# Fitting a nanobody to a DUF1491 family protein

The surface covered by this nanobody was a patch of strands and neighbouring loops on a DUF1491 family protein from Pseudomonadota. It mixed exposed valine and leucine side chains with several arginines, a histidine and an aspartate. All structures and outcomes here were computed rather than measured, so every verdict on binding came from a prediction about the interface.

Target sequence: MSVLKTKFWVDALIRRAELGLASVYVIRRGDEDAGSVLVKVVVDRSLAQLYVPARDDQGERVWSRRAETDEASLDAWCHKRADQDPDLWVIEIEDRHGRHFLTEPVELPGPG

Starting nanobody: EVQLVESGGGLVQAGGSLRLSCVASGITANLDYMAWYRQPPGNERDWVATIVRDDTGYADSVKGRFTVSRDNAKNTLYLQMNSLEPEDTATYYCWDLRRGIWGQGTLVTVSS

Residues are numbered sequentially along each chain, not by an antibody scheme. In the starting model, the binder's first recognition loop, CDR1, met target V43, D44 and L47. CDR2 reached from that area to target R96 and H97, while CDR3 ran beside target Q49 and R65. From the binder's framework, W47 lay against target H97 and R99, and W102 against target L108. Each candidate was made from the best design so far and compared with it.

## Candidate 1: T28S and R53P

Binder T28, in CDR1, had no lasting contact with the target. R53, in CDR2, formed a salt bridge with target D44 and a hydrogen bond to S46. Together, T28S and R53P were predicted to leave binding about unchanged, and the starting design was retained. Neither new residue engaged the target steadily, suggesting that the arginine's contacts were dispensable or that their loss was offset.

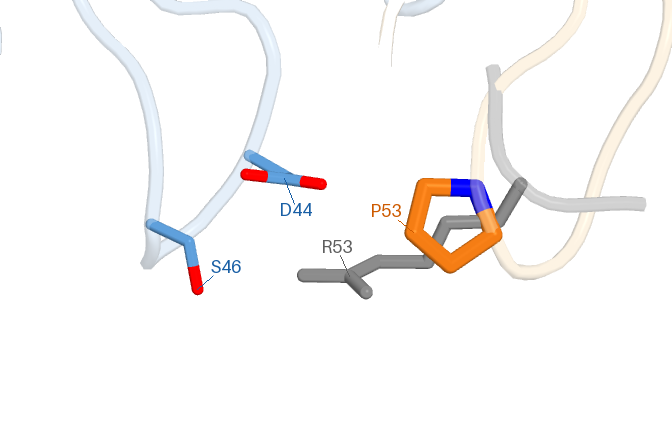
R53P is shown beside target D44 and S46, with the old side chain gray, the new one orange and target residues blue. Throughout, dashed lines are the polar contacts of just the one model drawn; the description keeps to bonds found in a majority of the models.

## Candidate 2: D55Y

Binder D55, in CDR2, formed a salt bridge with target R96. Under D55Y, predicted binding was impaired, and the mutation was dropped. The complex could not be modelled reliably, but a bulky, neutral ring probably made a poor substitute for a carboxylate facing an arginine.

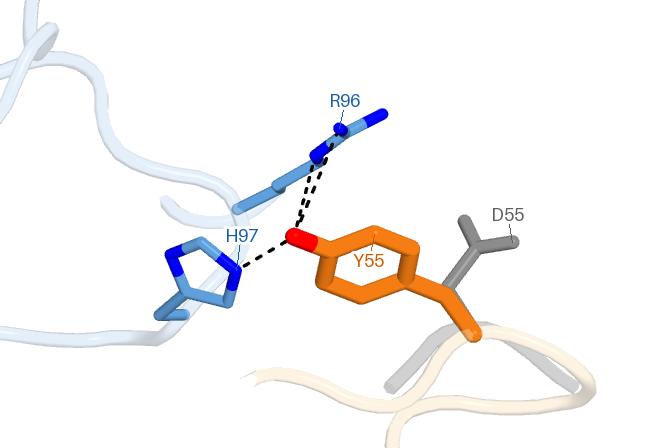
D55Y is shown with target R96 and H97.

## Candidate 3: G100D

Binder G100, in CDR3, only grazed target R65 and L108. In the G100D variant, the modelled interaction was strengthened, and this became the best design so far.

The aspartate lay against target R65 and P109 and formed a salt bridge with R65. Binder W102 also reached P109, although hydrogen bonds from binder R53 to target S46 and from the binder's L97 backbone to target Q49 disappeared. The added packing and charge pairing apparently outweighed those losses.

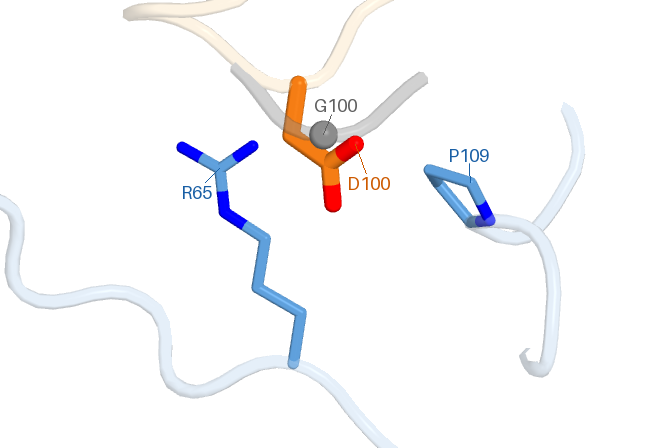
G100D is shown with target R65 and P109.

## Candidate 4: Y33Q

Binder Y33, in CDR1, rested on target V43, D44 and L47 and hydrogen-bonded to D44. If Y33Q were made, the prediction indicated, binding would be severely compromised, so tyrosine stayed. No dependable bound arrangement emerged. Glutamine can donate a hydrogen bond, but it probably could not cover the nonpolar patch as a ring did.

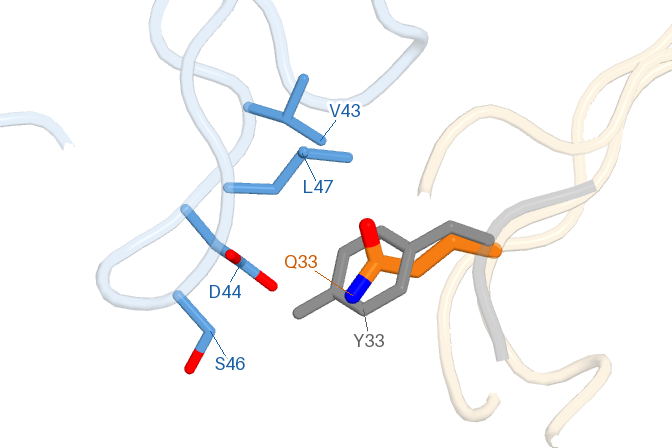
Y33Q is overlaid on the earlier design's pose beside target V43, D44, S46 and L47.

## Candidate 5: Y33E

Y33E put an acid in place of the same tyrosine over target V43, D44 and L47. It yielded a far looser binder in the prediction and was discarded. Its placement was uncertain, but the likely costs were the missing ring and a negative charge near target D44.

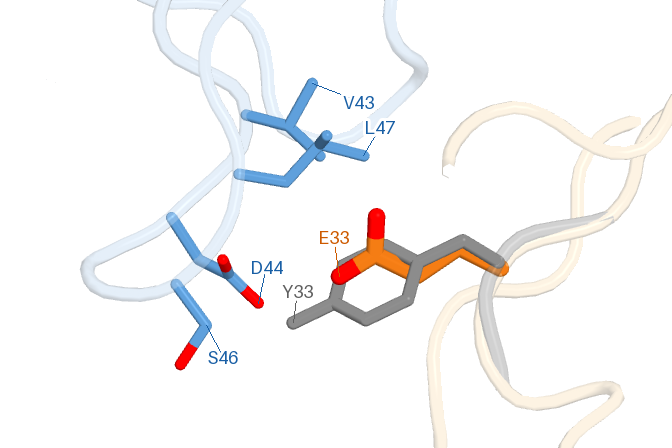
Y33E is overlaid on the earlier design's pose beside target V43, D44, S46 and L47.

## Candidate 6: T50D

Binder T50, in CDR2, sat against target H97 and hydrogen-bonded to its backbone. Owing to T50D, the computed complex weakened greatly, and threonine was kept. There was no trustworthy geometry to inspect. Aspartate lacks threonine's hydroxyl and methyl groups, and burying its charge may have been costly.

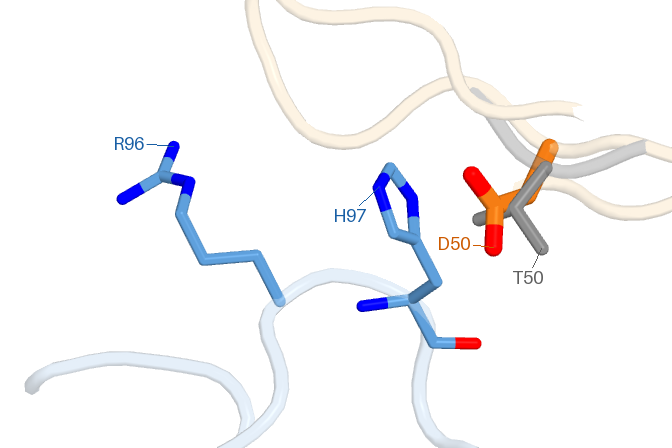
T50D is shown with target R96 and H97.

## Candidate 7: L97D

Binder L97, in CDR3, hydrogen-bonded through its backbone to target R65. Against the best design so far, L97D was predicted to make a much poorer binder and was set aside. The variant had no reliable placement. A backbone bond does not itself require leucine, so the side chain may have helped to position the loop or shield it from water.

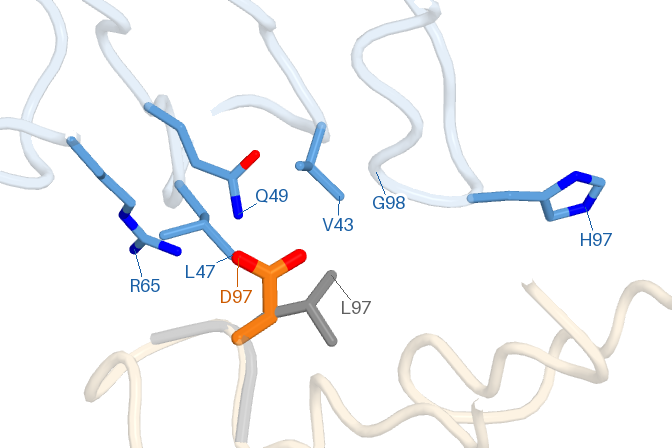
L97D is overlaid on the earlier design's pose near target L47, Q49, R65 and G98.

## Candidate 8: D55H and L97K

By this stage binder D55 only brushed target R96, while L97 retained its backbone bond to target R65. Under D55H and L97K, predicted binding was badly impaired, and neither was kept. No convincing complex emerged. Removing an acid and adding a base near target arginines could have been unfavorable, but the two effects could not be separated.

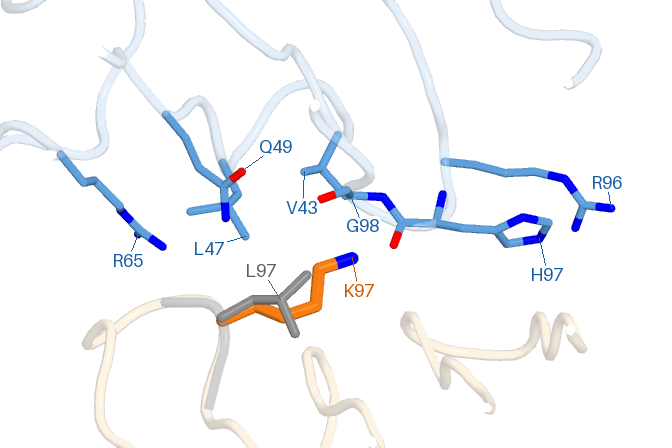
L97K is overlaid on the earlier design's pose near target Q49, R65, R96 and G98.

## Candidate 9: W95Y

Binder W95, in CDR3, made only glancing contact with target Q49, Y51, R65 and G98. In the W95Y variant, the predicted interaction was strengthened, and the mutation was carried forward with G100D.

The tyrosine hydrogen-bonded to target R65, and the binder's L97 backbone regained its bond to target Q49. Binder D100 lost its salt bridge to R65 but still lay against it. The smaller, hydroxyl-tipped ring probably suited this polar spot better than tryptophan did.

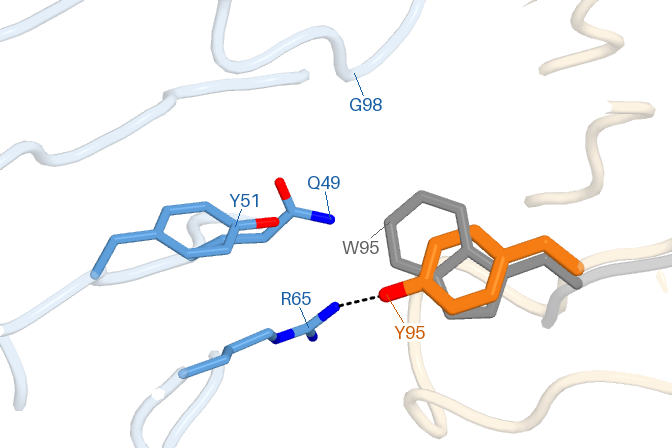
W95Y is shown with target Q49, Y51, R65 and G98.

## Candidate 10: D100E

Binder D100 now rested against target R65 and P109. Lengthening it with D100E would, by the prediction, severely compromise binding, so aspartate stayed. The new contacts could not be established. Because the charge was unchanged, the extra methylene probably misplaced the carboxylate or disturbed the loop.

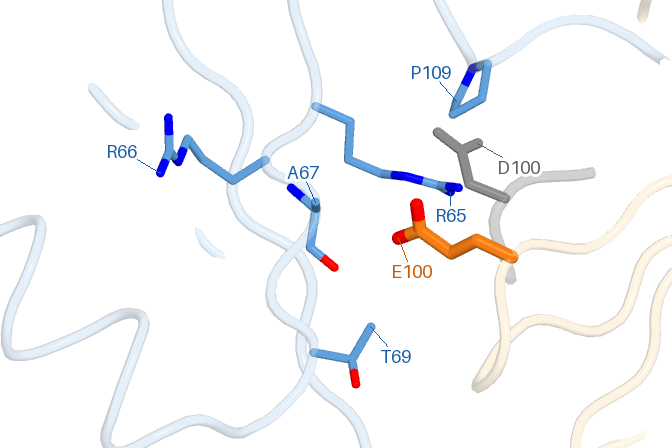
D100E is shown with target R65, R66, A67, T69 and P109.

## Candidate 11: R53K and R98W

Binder R53 paired with target D44 and was again hydrogen-bonded to S46. Binder R98, in CDR3, lay on target L47 and bonded through its backbone to R65. Applied together, R53K and R98W yielded a far looser predicted binder and were rejected.

The lysine scarcely reached D44, whereas the tryptophan kept the backbone bond and covered S46 and L47. Added packing thus did not guarantee a gain, and the loss of either arginine could have contributed.

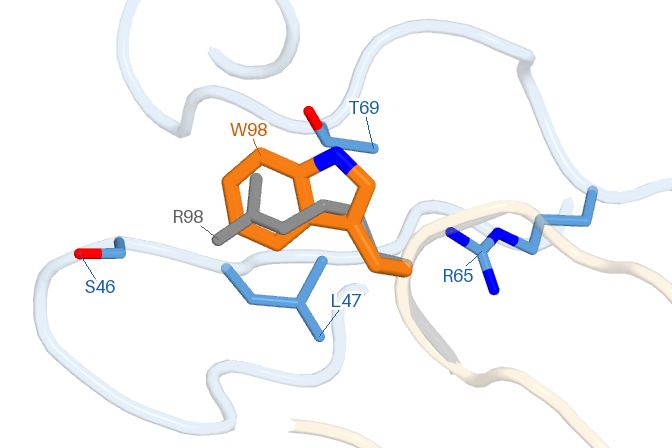
R98W is shown with target S46, L47, R65 and T69.

## Candidate 12: L97F

The backbone of binder L97 now bonded to target Q49 and R65. With L97F, the modelled complex weakened sharply, and leucine remained. No clear binding geometry was found. Since a nonpolar ring fared badly, as aspartate had, leucine's size and shape probably mattered beyond simple hydrophobicity.

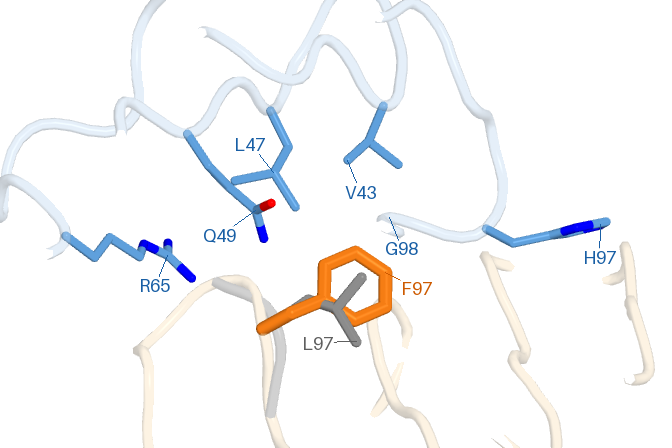
L97F is overlaid on the earlier design's pose near target L47, Q49, R65 and G98.

## Candidate 13: D100G

D100G restored the binder's original glycine, removing the side chain that lay on target R65 and P109. It was predicted to leave a much poorer binder than the best design so far and was not adopted. Glycine hardly touched either residue. Aspartate therefore seemed valuable even without a steady salt bridge, perhaps for its packing or for restraining the loop.

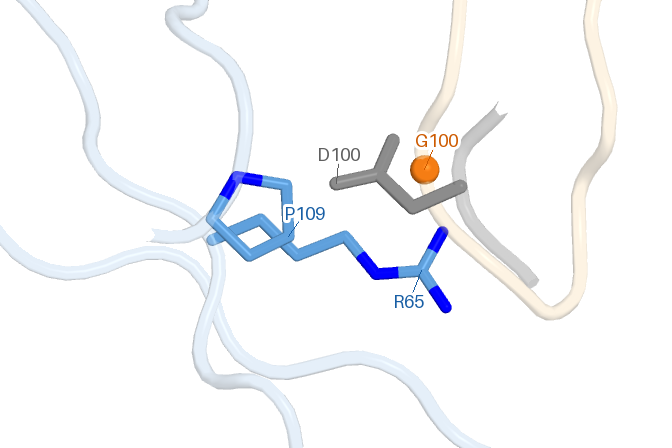
D100G is shown with target R65 and P109.

## Candidate 14: D100Y

D100Y exchanged the same aspartate, beside target R65 and P109, for a large aromatic residue. Predicted binding was heavily impaired, and the mutation was dropped. The complex was too uncertain to interpret, but tyrosine lacked the charge and may have been too bulky.

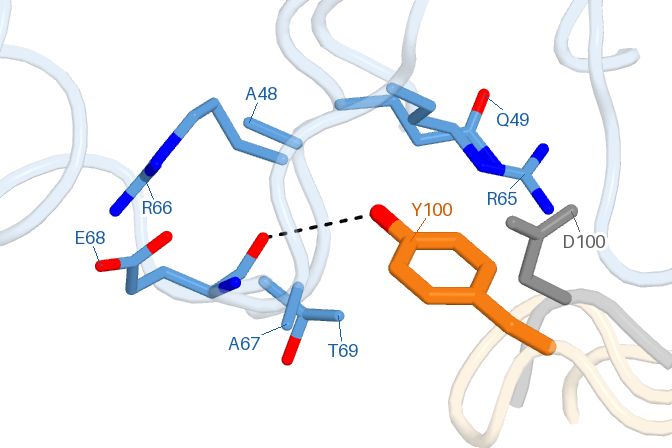
D100Y is shown with target Q49 and the stretch from R65 to T69.

## Candidate 15: G57T

Binder G57, in CDR2, lightly touched target H97. In the G57T variant, the computed interaction was greatly weakened, so glycine was retained. No reliable complex was obtained, and the faint original contact did not explain so large an effect. A branched side chain may have crowded H97 or disfavored a backbone shape open to glycine.

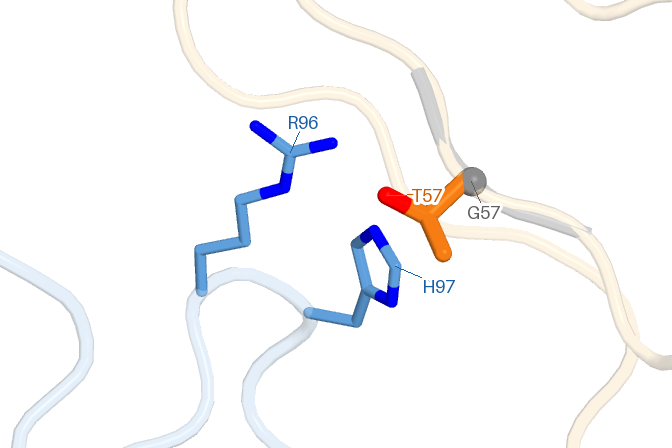
G57T is overlaid on the earlier design's pose beside target R96 and H97.

## Candidate 16: R53P and D54T

Binder R53 held its salt bridge to target D44 and hydrogen bond to S46, while its CDR2 neighbour D54 had no persistent target contact. Making R53P and D54T together was expected to improve binding, and both entered the best design so far.

Neither new residue touched the target steadily, but binder D55 gained a hydrogen bond to target H97. The pair may have reshaped CDR2 in D55's favor. R53P had made little difference alongside T28S in an earlier background, but neither it nor D54T was tested alone, so the credit belonged to the pair.

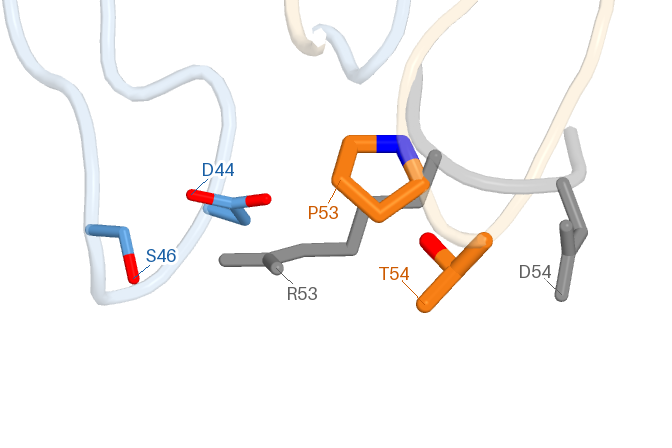
R53P and D54T are shown with target D44 and S46.

## Candidate 17: Y33F

Binder Y33 still covered target V43, D44 and L47, and Y33F removed only the hydroxyl that bonded to D44. This yielded a far looser binder in the prediction, and tyrosine stayed. The variant could not be placed with confidence. Taken with Y33Q and Y33E, the result suggested that the site needed both ring and hydroxyl.

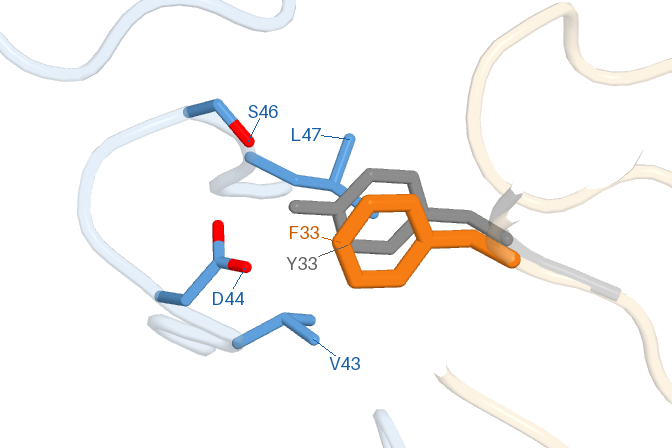
Y33F is shown with target V43, D44, S46 and L47.

## Candidate 18: D100S

D100S put a small, neutral, polar residue where the binder's aspartate met target R65 and P109. Owing to this mutation, the predicted complex weakened greatly, and aspartate was kept. No dependable structure emerged, but polarity alone apparently could not replace a short, negatively charged side chain.

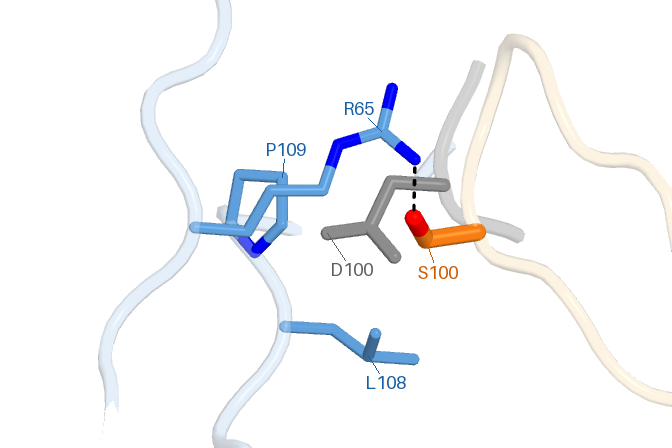
D100S is shown with target R65, L108 and P109.

## The design with R53P, D54T, W95Y and G100D

Candidate 16 was the best overall. It was predicted to bind far better than the starting nanobody, and its interface was modelled with confidence.

Final sequence: EVQLVESGGGLVQAGGSLRLSCVASGITANLDYMAWYRQPPGNERDWVATIVPTDTGYADSVKGRFTVSRDNAKNTLYLQMNSLEPEDTATYYCYDLRRDIWGQGTLVTVSS

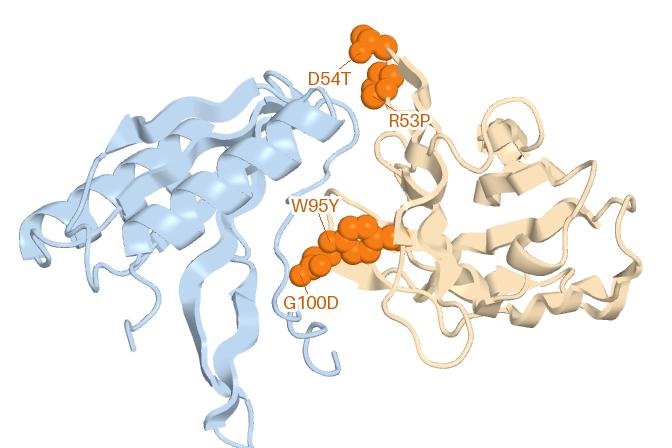
The whole final complex is shown with the target pale blue, the binder pale orange and side chains that differ from the start as orange spheres.

## What this target wants from a binder

Over target V43, D44 and L47, the predictions favored tyrosine at binder position 33, offering a ring for the nonpolar surface and a hydroxyl for the acid. Around target R65, they favored a hydrogen-bonding tyrosine at binder position 95, leucine at 97 with its backbone bonded to the target, and a short acid at 100. Binder R98 added packing on target L47 and hydrogen bonds to S46 and R65, though it was never mutated alone.

Beside target R96 and H97, the preferred binder residues were a small hydroxyl-bearing threonine at 50, aspartate at 55 and glycine at 57. Proline and threonine at 53 and 54 helped as a pair, probably indirectly, even at the cost of a salt bridge. The binder's framework tryptophans, W47 and W102, supplied further packing, but no alternatives were tried.

The predictions argued against putting an acid at binder positions 33, 50 or 97, adding bulk at 57, 97 or 100, and removing the acid at 55 or 100. Even tyrosine to phenylalanine at 33 and aspartate to glutamate at 100 carried large predicted penalties, so the favored side chains appeared to need both suitable chemistry and the reach to place it precisely.